The target is a DUF2750 domain-containing protein from Anaerococcus.

Target sequence, whose residues are cited without a prefix: MENFKKYTIEDLSPEPLFIVDISWNNKGLKVSLESESGLDKIGILFDETVYLYQDTAEFCKPSWDIDSESDYYPFYYSEKSDMIDRLKEDVDHVRDDEIIHFVIIGLDDVVDVLTTDLPKIFKL

Starting antibody Fv, with heavy (H:) and light (L:) chains each numbered sequentially: VH: EVQLLESGGGLVQPGGSLRLSCAASGIDPDIASWLYWVRQAPGKGLEWIGSIQTPLSGKTYYADSAKGRFTISRDNSKNTLYLQMNSLRAEDTAVYYCARSKGLYPGAFDLWGQGTLVTVSS VL: DIQMTQSPSSLSASVGDRVTITCQASESDEDSKLAWYQQKPGKAPKLLIYRNSDLESGVPSRFSGSGSGTDFTLTISSLQPEDFATYYCQQYDNWSPDSLTFGGGTKVEIK

Predicted complex (target, then binder):
Amino acid sequence: MENFKKYTIEDLSPEPLFIVDISWNNKGLKVSLESESGLDKIGILFDETVYLYQDTAEFCKPSWDIDSESDYYPFYYSEKSDMIDRLKEDVDHVRDDEIIHFVIIGLDDVVDVLTTDLPKIFKL
Amino acid sequence: EVQLLESGGGLVQPGGSLRLSCAASGIDPDIASWLYWVRQAPGKGLEWIGSIQTPLSGKTYYADSAKGRFTISRDNSKNTLYLQMNSLRAEDTAVYYCARSKGLYPGAFDLWGQGTLVTVSS
Amino acid sequence: DIQMTQSPSSLSASVGDRVTITCQASESDEDSKLAWYQQKPGKAPKLLIYRNSDLESGVPSRFSGSGSGTDFTLTISSLQPEDFATYYCQQYDNWSPDSLTFGGGTKVEIK
């Protein structure tokens, strides 16, 4: 993933995670993840401005070099991406905004979020 | 190895301002952590004041008793958490602690500083 | 906001006694969790229990937490002289970083 950095969190086990719920309400955009064993349950809250999110089946993702042959890690972010560029091209009033592209990689799907700040992370 | 140390407490008049510091040592500034301010008035219980998840997000959260008067901030280069207290009142007299959550379990504070006393008195 | 009612406010007990402290939350949902702390005079609180019943590392096994929903209990199975302290419960919510409430505390005195 070019231009993306790991969003590092403490004490995350190496087990793969599933995205098990996504909800967008007056509290913000909430994404829930669980490991297959049930040992890790992770909540991600975007409670600042969210411009958009996209949930894509893993097998439908463009080649981002999500390398199944290397160590799996679920959380990445960037201030530069094609999705950010497309949003700024389509919407004049956000052209000068500082936008973060946050990526959540689950076993079955990938969630992209364009937002103004990094999310809050919880163990559930 | 991992320690939190509060400083900046003292005597201040009502309506005054004070800034508390919480120096963190042994904490990796690049790893997300929940950090908190908690106070305890003399002879009373514990009261949560506010929260921040650092270093990557700057959003802060406050108890109703602190909203509009207190501001939490962080200087990542100094690995230091701040509590700016304005419009101080007698009821703000307390020992102020900074704390960190166990992993990312909000509310499970496994690391506390020693506390710093703030006295608001004429 | 959530109110926490902790009882009793104080108690006296002998070494070896079973001690029970309760906390009741005014409301609860499946994201609500409880922690318990011990505080000795002049010192910062020490975490005993988190996520309702999970024992913190280094805490003696005589301490246990139980309960769910709105009703929670801290039990000391056999009180020791070093357990003289004030105990606090704390309700927190996994998704609401602005919803943390401590109970009023229970002072445990050893006769």

All structures and outcomes described here are computed predictions, unverified by experiment.

Carrying H:p.Leu56Lys and H:p.Gly58Arg in CDR-H2, the first mutant is predicted to bind better than the starting design. H:Lys56 keeps leucine's contact with Leu118, but loses Tyr7 and approaches the like-charged Lys5. Where glycine only grazes Asp117, H:Arg58 forms a salt bridge with Glu98 and hydrogen bonds to Thr116 and Asp117. Positive charge plausibly suits this acidic patch, although the two replacements are not tested separately. The mutant becomes the incumbent, the design on which further replacements are made.

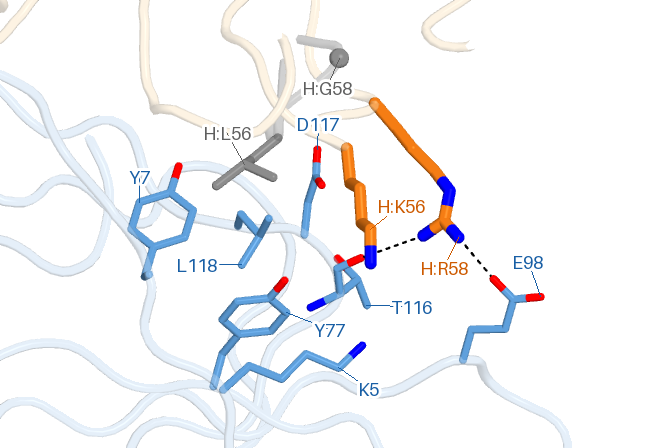
H:p.Leu56Lys and H:p.Gly58Arg near Glu98, Asp117 and Leu118, with old side chains gray, new ones orange and target residues blue. These views use one predicted model apiece and draw its polar contacts as dashes; only those that persist from model to model count as bonds in the text.

With L:p.Asn94Pro in CDR-L3, the binder is predicted to bind far more readily. Asparagine rests against Phe122 and Leu124, whereas proline keeps only Phe122, and H:Leu104 gains contact with Asp11. These contacts hardly explain so large a gain. Proline restricts the backbone and may hold the loop in a useful shape. The replacement is carried forward.

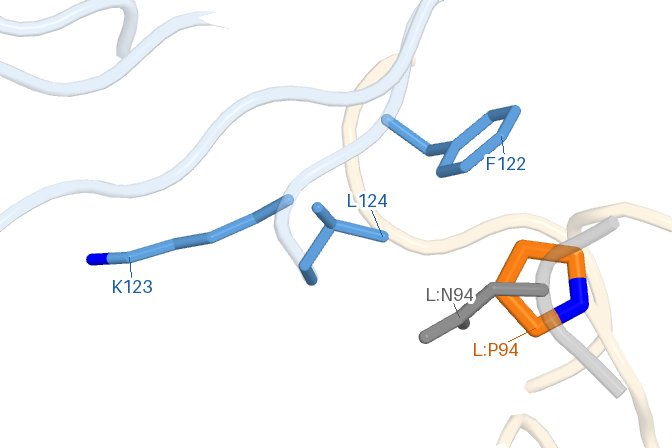
L:p.Asn94Pro beside Phe122, Lys123 and Leu124.

Together, H:p.Ser57Ala in CDR-H2 and L:p.Arg51Leu in CDR-L2 leave predicted binding about where it was. Alanine gives up serine's hydrogen bond to Asp117. Leucine loses arginine's contacts with Lys123 and the Leu124 backbone, but also removes a positive charge from beside Lys123. Losses and relief may cancel, or neither position may matter much. The incumbent stays.

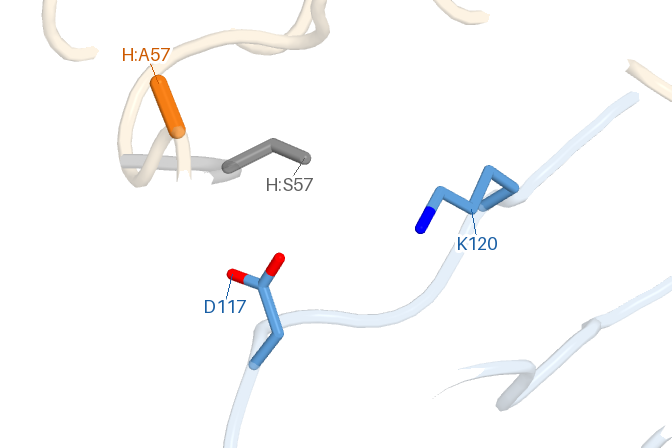
H:p.Ser57Ala near Asp117 and Lys120.

For H:p.Gly103Ala in CDR-H3 with L:p.Leu34Val in CDR-L1, the computed effect on binding is favorable. Alanine, like glycine, merely brushes Ile9 and Ile121, adding a light touch on Phe122. Neither residue at L:34 makes lasting contact with the target. Elsewhere, H:Pro55 settles against Tyr7, while H:Lys56 gains Tyr77 and a main-chain hydrogen bond with Leu118. The benefit therefore seems indirect, perhaps through loop positioning. Both replacements join the incumbent.

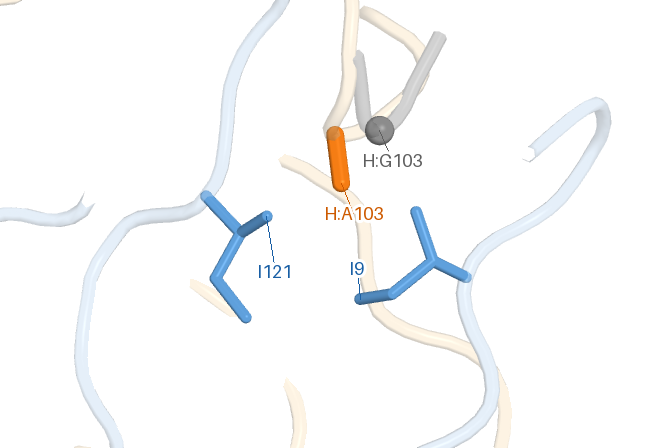
H:p.Gly103Ala near Ile9 and Ile121.

Given H:p.Tyr105Phe in CDR-H3 and L:p.Pro97Lys in CDR-L3, the mutant is expected to fall far short of the incumbent in binding. Phenylalanine preserves tyrosine's packing on Lys123. Lysine trades proline's nonpolar contact with Leu45 for contact with Asp47, without forming a salt bridge, and CDR-H2 loses bonds to Leu118, Asp117 and Asp47. Loss of the proline is the likelier cause, though it is not isolated. Neither replacement is kept.

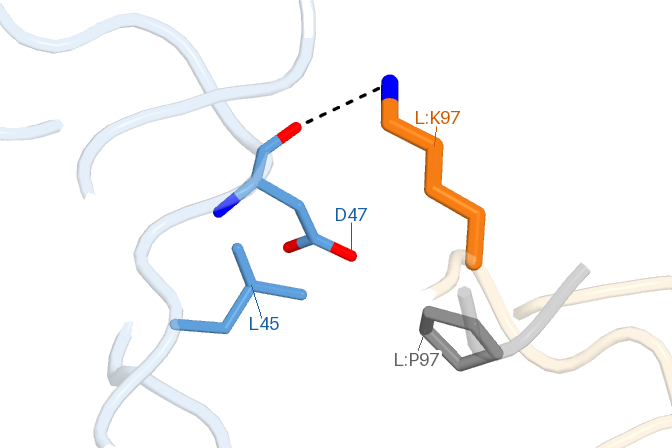
L:p.Pro97Lys near Leu45 and Asp47.

Carrying H:p.Lys102Pro in CDR-H3 and L:p.Pro94Glu, the binder is severely impaired in predicted binding. H:Lys102 forms salt bridges with Glu10 and Asp11, which proline cannot do. L:Glu94 only skims Phe122, against which its predecessor packs. New salt bridges elsewhere, including one from H:Arg100 to Glu10, apparently fail to compensate, and the incumbent stands.

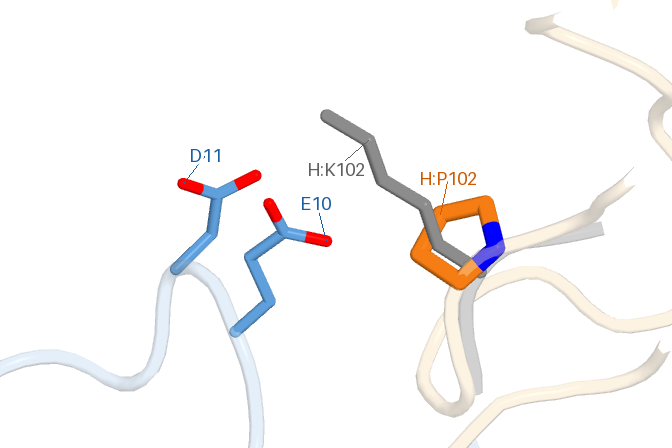
H:p.Lys102Pro beside Glu10 and Asp11.

With H:p.Leu104Tyr in CDR-H3 and L:p.Pro94Gly, the modelled binder engages the target far less readily. Tyrosine keeps leucine's contacts with Ile9 and Phe122 and its main-chain bond with Lys123, but exchanges Asp11 and Leu12 for Glu10 and Ile121. Glycine scarcely reaches Phe122. The binder shifts on the target, and CDR-H1 loses contacts with Tyr7 and Thr8. Either added bulk or a looser CDR-L3 could be responsible, and the pair is discarded.

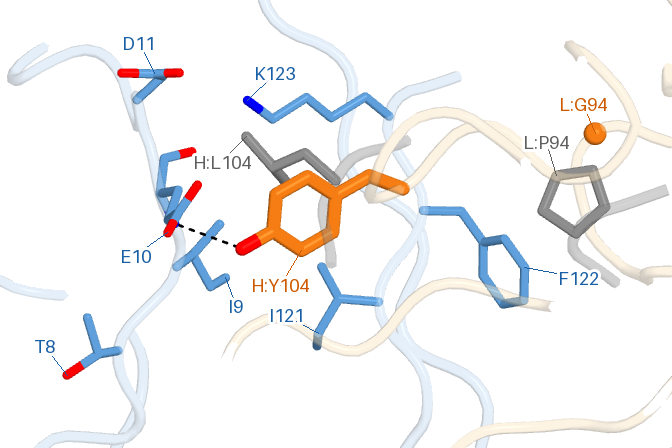
H:p.Leu104Tyr and L:p.Pro94Gly with Ile9, Glu10, Ile121, Phe122 and Lys123.

Combining H:p.Pro55Phe in CDR-H2 with H:p.Tyr105Asn pushes predicted binding downward. Phenylalanine extends proline's contact with Tyr7 to Tyr77 and Leu118, but its neighbors H:Gln53 and H:Lys56 lose hydrogen bonds to the target backbone. Asparagine largely gives up the packing that the tyrosine ring makes along Lys123. Either loss could outweigh the added aromatic contact, and the incumbent remains.

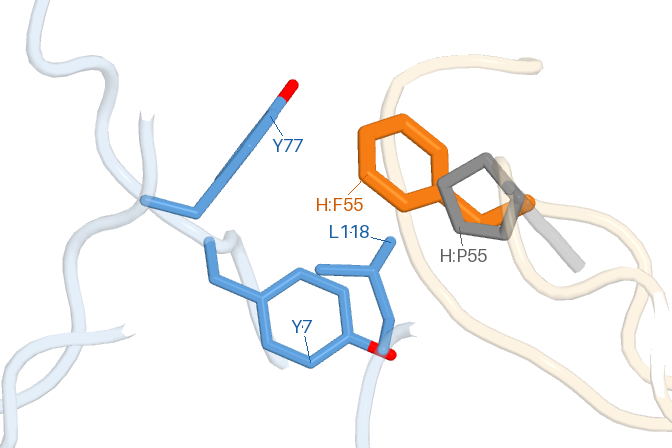
H:p.Pro55Phe among Tyr7, Tyr77 and Leu118.

For H:p.Lys102Arg with H:p.Leu104Asp, the predicted effect on binding is strongly unfavorable. Arginine retains the salt bridge with Asp11 but not that with Glu10. Aspartate abandons leucine's nonpolar partners Ile9, Leu12 and Phe122, loses the main-chain bond with Lys123, and puts negative charge beside Asp11. This mismatch probably dominates, and the mutant is set aside.

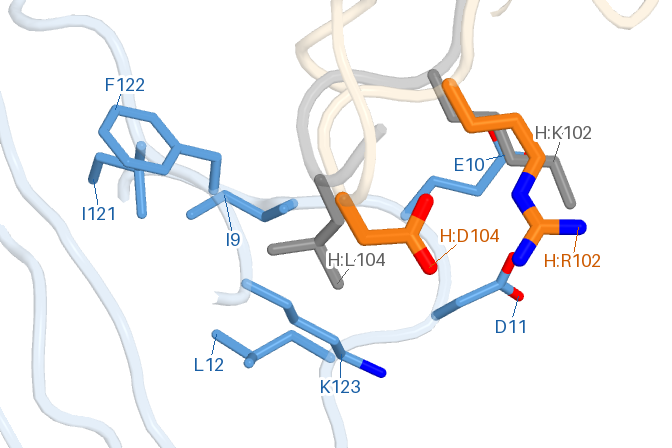
H:p.Lys102Arg and H:p.Leu104Asp near Ile9, Glu10, Asp11 and Phe122.

Given H:p.Ala32Lys in CDR-H1 and H:p.Tyr105Trp, the mutant is expected to bind much more weakly than the incumbent. Lysine still touches Tyr7 and reaches the Ile121 backbone, but alanine's main-chain hydrogen bond with Thr8 disappears, as does the packing of H:Ile31 on Thr8. Tryptophan keeps Lys123 and adds Leu124. A long side chain at H:32 may disturb the close fit of CDR-H1. Neither replacement is adopted.

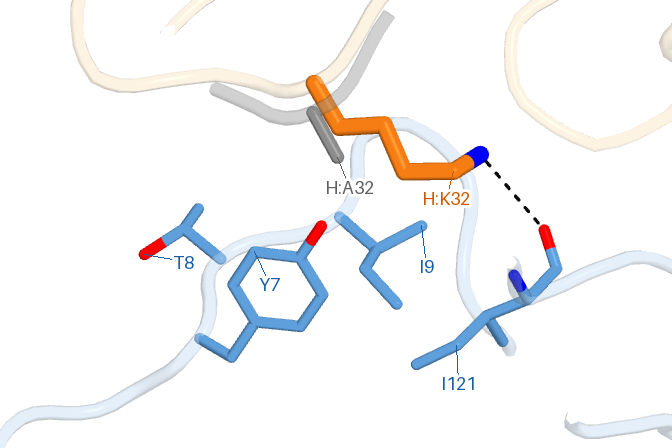
H:p.Ala32Lys near Tyr7, Thr8 and Ile121.

Carrying H:p.Leu104Glu and L:p.Pro97Asn, the binder is predicted to be greatly impaired relative to the incumbent. Glutamate preserves the main-chain bond with Lys123 but, like aspartate, loses the nonpolar contacts and sits near Asp11. Asparagine exchanges proline's packing on Leu45 for hydrogen bonds to Asp47 and Lys120. New polar bonds seem a poor substitute for hydrophobic packing here, so the incumbent is retained.

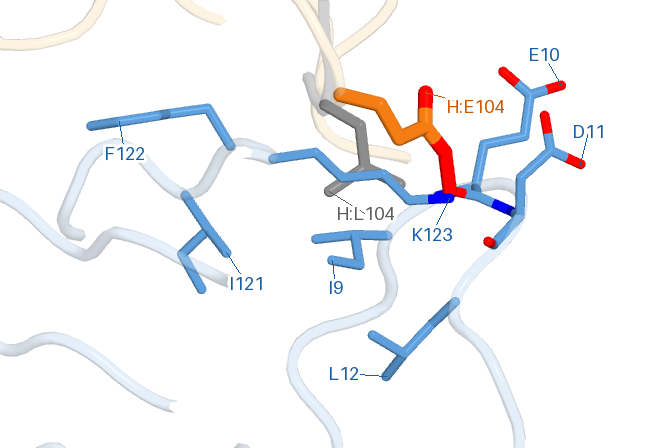
H:p.Leu104Glu near Ile9, Asp11, Leu12 and Phe122.

With H:p.Leu104Tyr alone, the binder is predicted to bind about as before. Tyrosine keeps all of leucine's contacts and adds packing on Ile42 and Lys123, while H:Arg58 loses its salt bridge with Asp117. The site evidently accepts a larger ring. The earlier decline with this tyrosine therefore points to L:p.Pro94Gly, alone or in combination. The incumbent keeps its leucine.

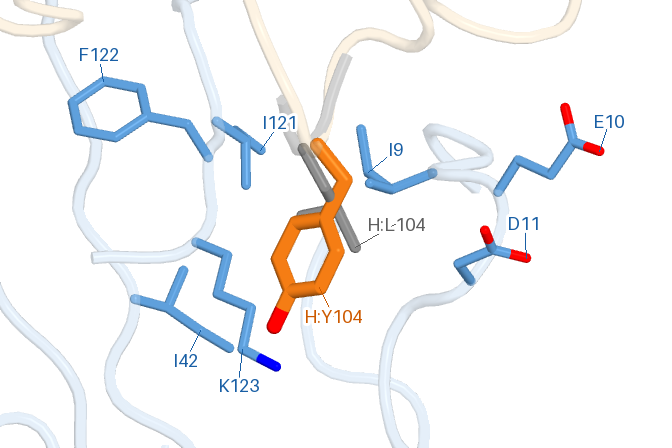
H:p.Leu104Tyr among Ile9, Asp11, Ile42 and Phe122.

Pairing H:p.Lys59Tyr in CDR-H2 with H:p.Ala103Phe lowers predicted binding. Tyrosine merely rests on Glu48, whereas lysine forms salt bridges with both Asp47 and Glu48. Phenylalanine turns alanine's light touch into packing on Tyr7, Ile9, Lys120 and Ile121, but CDR-H1 loses contacts with Thr8. Lost charge pairing and crowding are both plausible causes, and the pair is dropped.

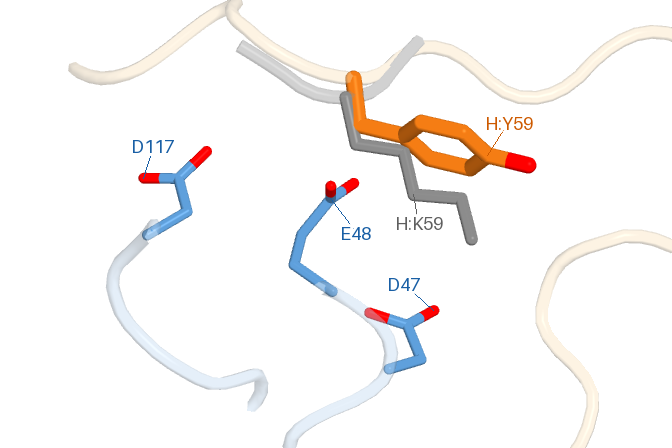
H:p.Lys59Tyr near Asp47, Glu48 and Asp117.

For L:p.Trp95Glu in CDR-L3, the computed effect on binding is unfavorable. Tryptophan covers Lys30, Gly43, Ile44, Leu45, Phe122 and Leu124. Glutamate keeps Phe122 and forms a salt bridge with Lys30, but leaves the rest uncovered. A charge pair apparently cannot replace a broad ring on this largely nonpolar surface, so tryptophan stays.

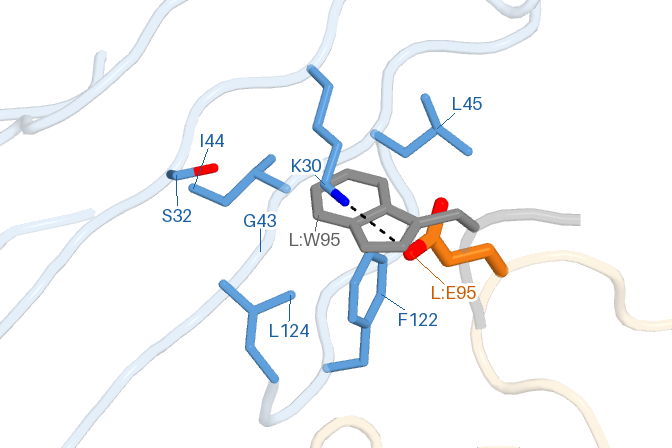
L:p.Trp95Glu near Lys30, Leu45, Phe122 and Leu124.

Given H:p.Pro55Met, the mutant is expected to fall short of the incumbent in binding. Methionine keeps Tyr7 and reaches Tyr77, but H:Lys56 loses both Tyr77 and its main-chain bond with Leu118. That bond is also lost in the mutant with phenylalanine here, suggesting that the compact, rigid proline helps position its neighbor. Proline is retained.

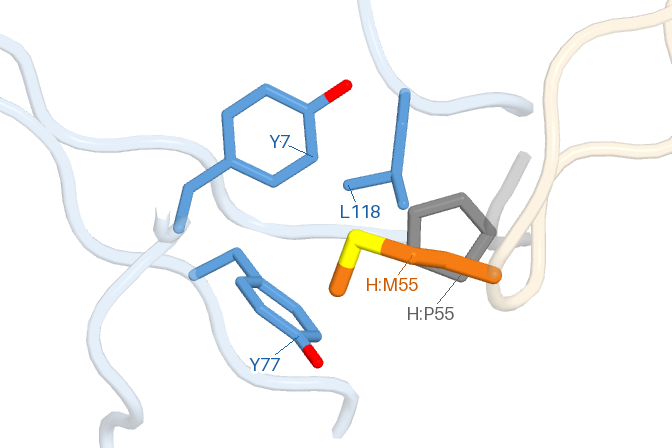
H:p.Pro55Met among Tyr7, Tyr77 and Leu118.

Carrying H:p.Asp30Pro in CDR-H1, the binder is impaired in predicted binding. Neither residue contributes much directly, aspartate grazing Thr8 and proline Glu10. However, H:Ala32 loses its packing on Tyr7 and its main-chain bond with Thr8, so proline may bend this loop out of register. The replacement is not kept.

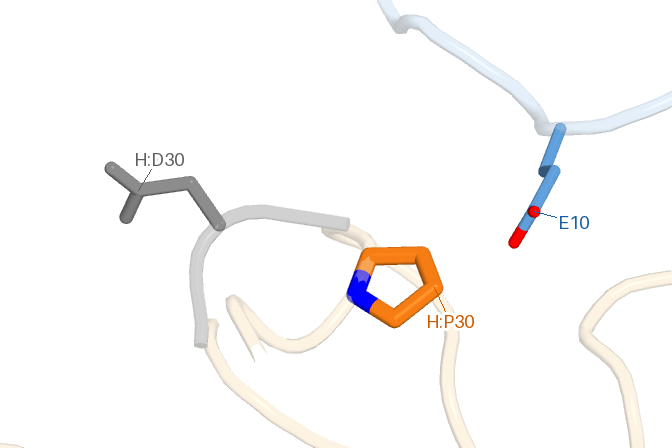
H:p.Asp30Pro near Glu10, with the old binder superimposed on the new pose.

The best design overall is thus the fourth mutant, which accumulates H:p.Leu56Lys, H:p.Gly58Arg, H:p.Gly103Ala, L:p.Leu34Val and L:p.Asn94Pro. It is predicted to bind far better than the starting design, through a confidently modelled interface.

Its sequence is: VH: EVQLLESGGGLVQPGGSLRLSCAASGIDPDIASWLYWVRQAPGKGLEWIGSIQTPKSRKTYYADSAKGRFTISRDNSKNTLYLQMNSLRAEDTAVYYCARSKALYPGAFDLWGQGTLVTVSS VL: DIQMTQSPSSLSASVGDRVTITCQASESDEDSKVAWYQQKPGKAPKLLIYRNSDLESGVPSRFSGSGSGTDFTLTISSLQPEDFATYYCQQYDPWSPDSLTFGGGTKVEIK

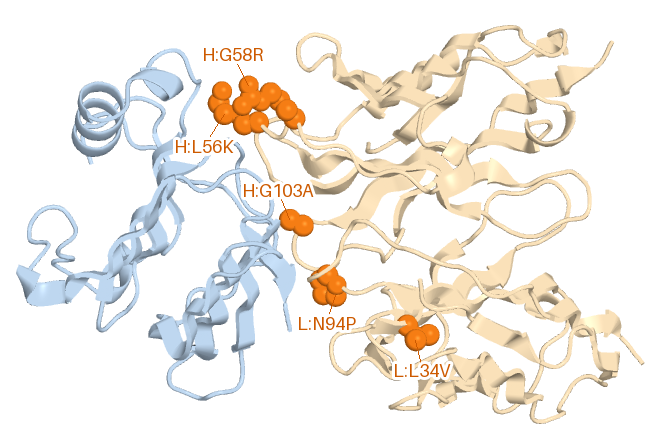
The whole final complex, with the target pale blue, the binder pale orange and side chains that differ from the start as orange spheres.

Against this target, the predictions favor positive charge facing the acidic patches: H:Lys56 at Glu79, H:Arg58 at Glu98 and Asp117, H:Lys59 at Asp47 and Glu48, and H:Lys102 at Glu10 and Asp11. Around Phe122 they favor hydrophobic cover, with leucine or tyrosine at H:104 and tryptophan at L:95, alongside an aromatic ring at H:105 against Lys123. They also favor proline at L:94 and H:55, probably at L:97 too, and small residues at H:32 and H:103. Many of these preferences rest on paired replacements and remain tentative.

The models argue against acidic side chains at H:104 or L:95, proline at H:30, and added bulk that gains contacts while breaking the main-chain hydrogen bonds to Thr8 and Leu118.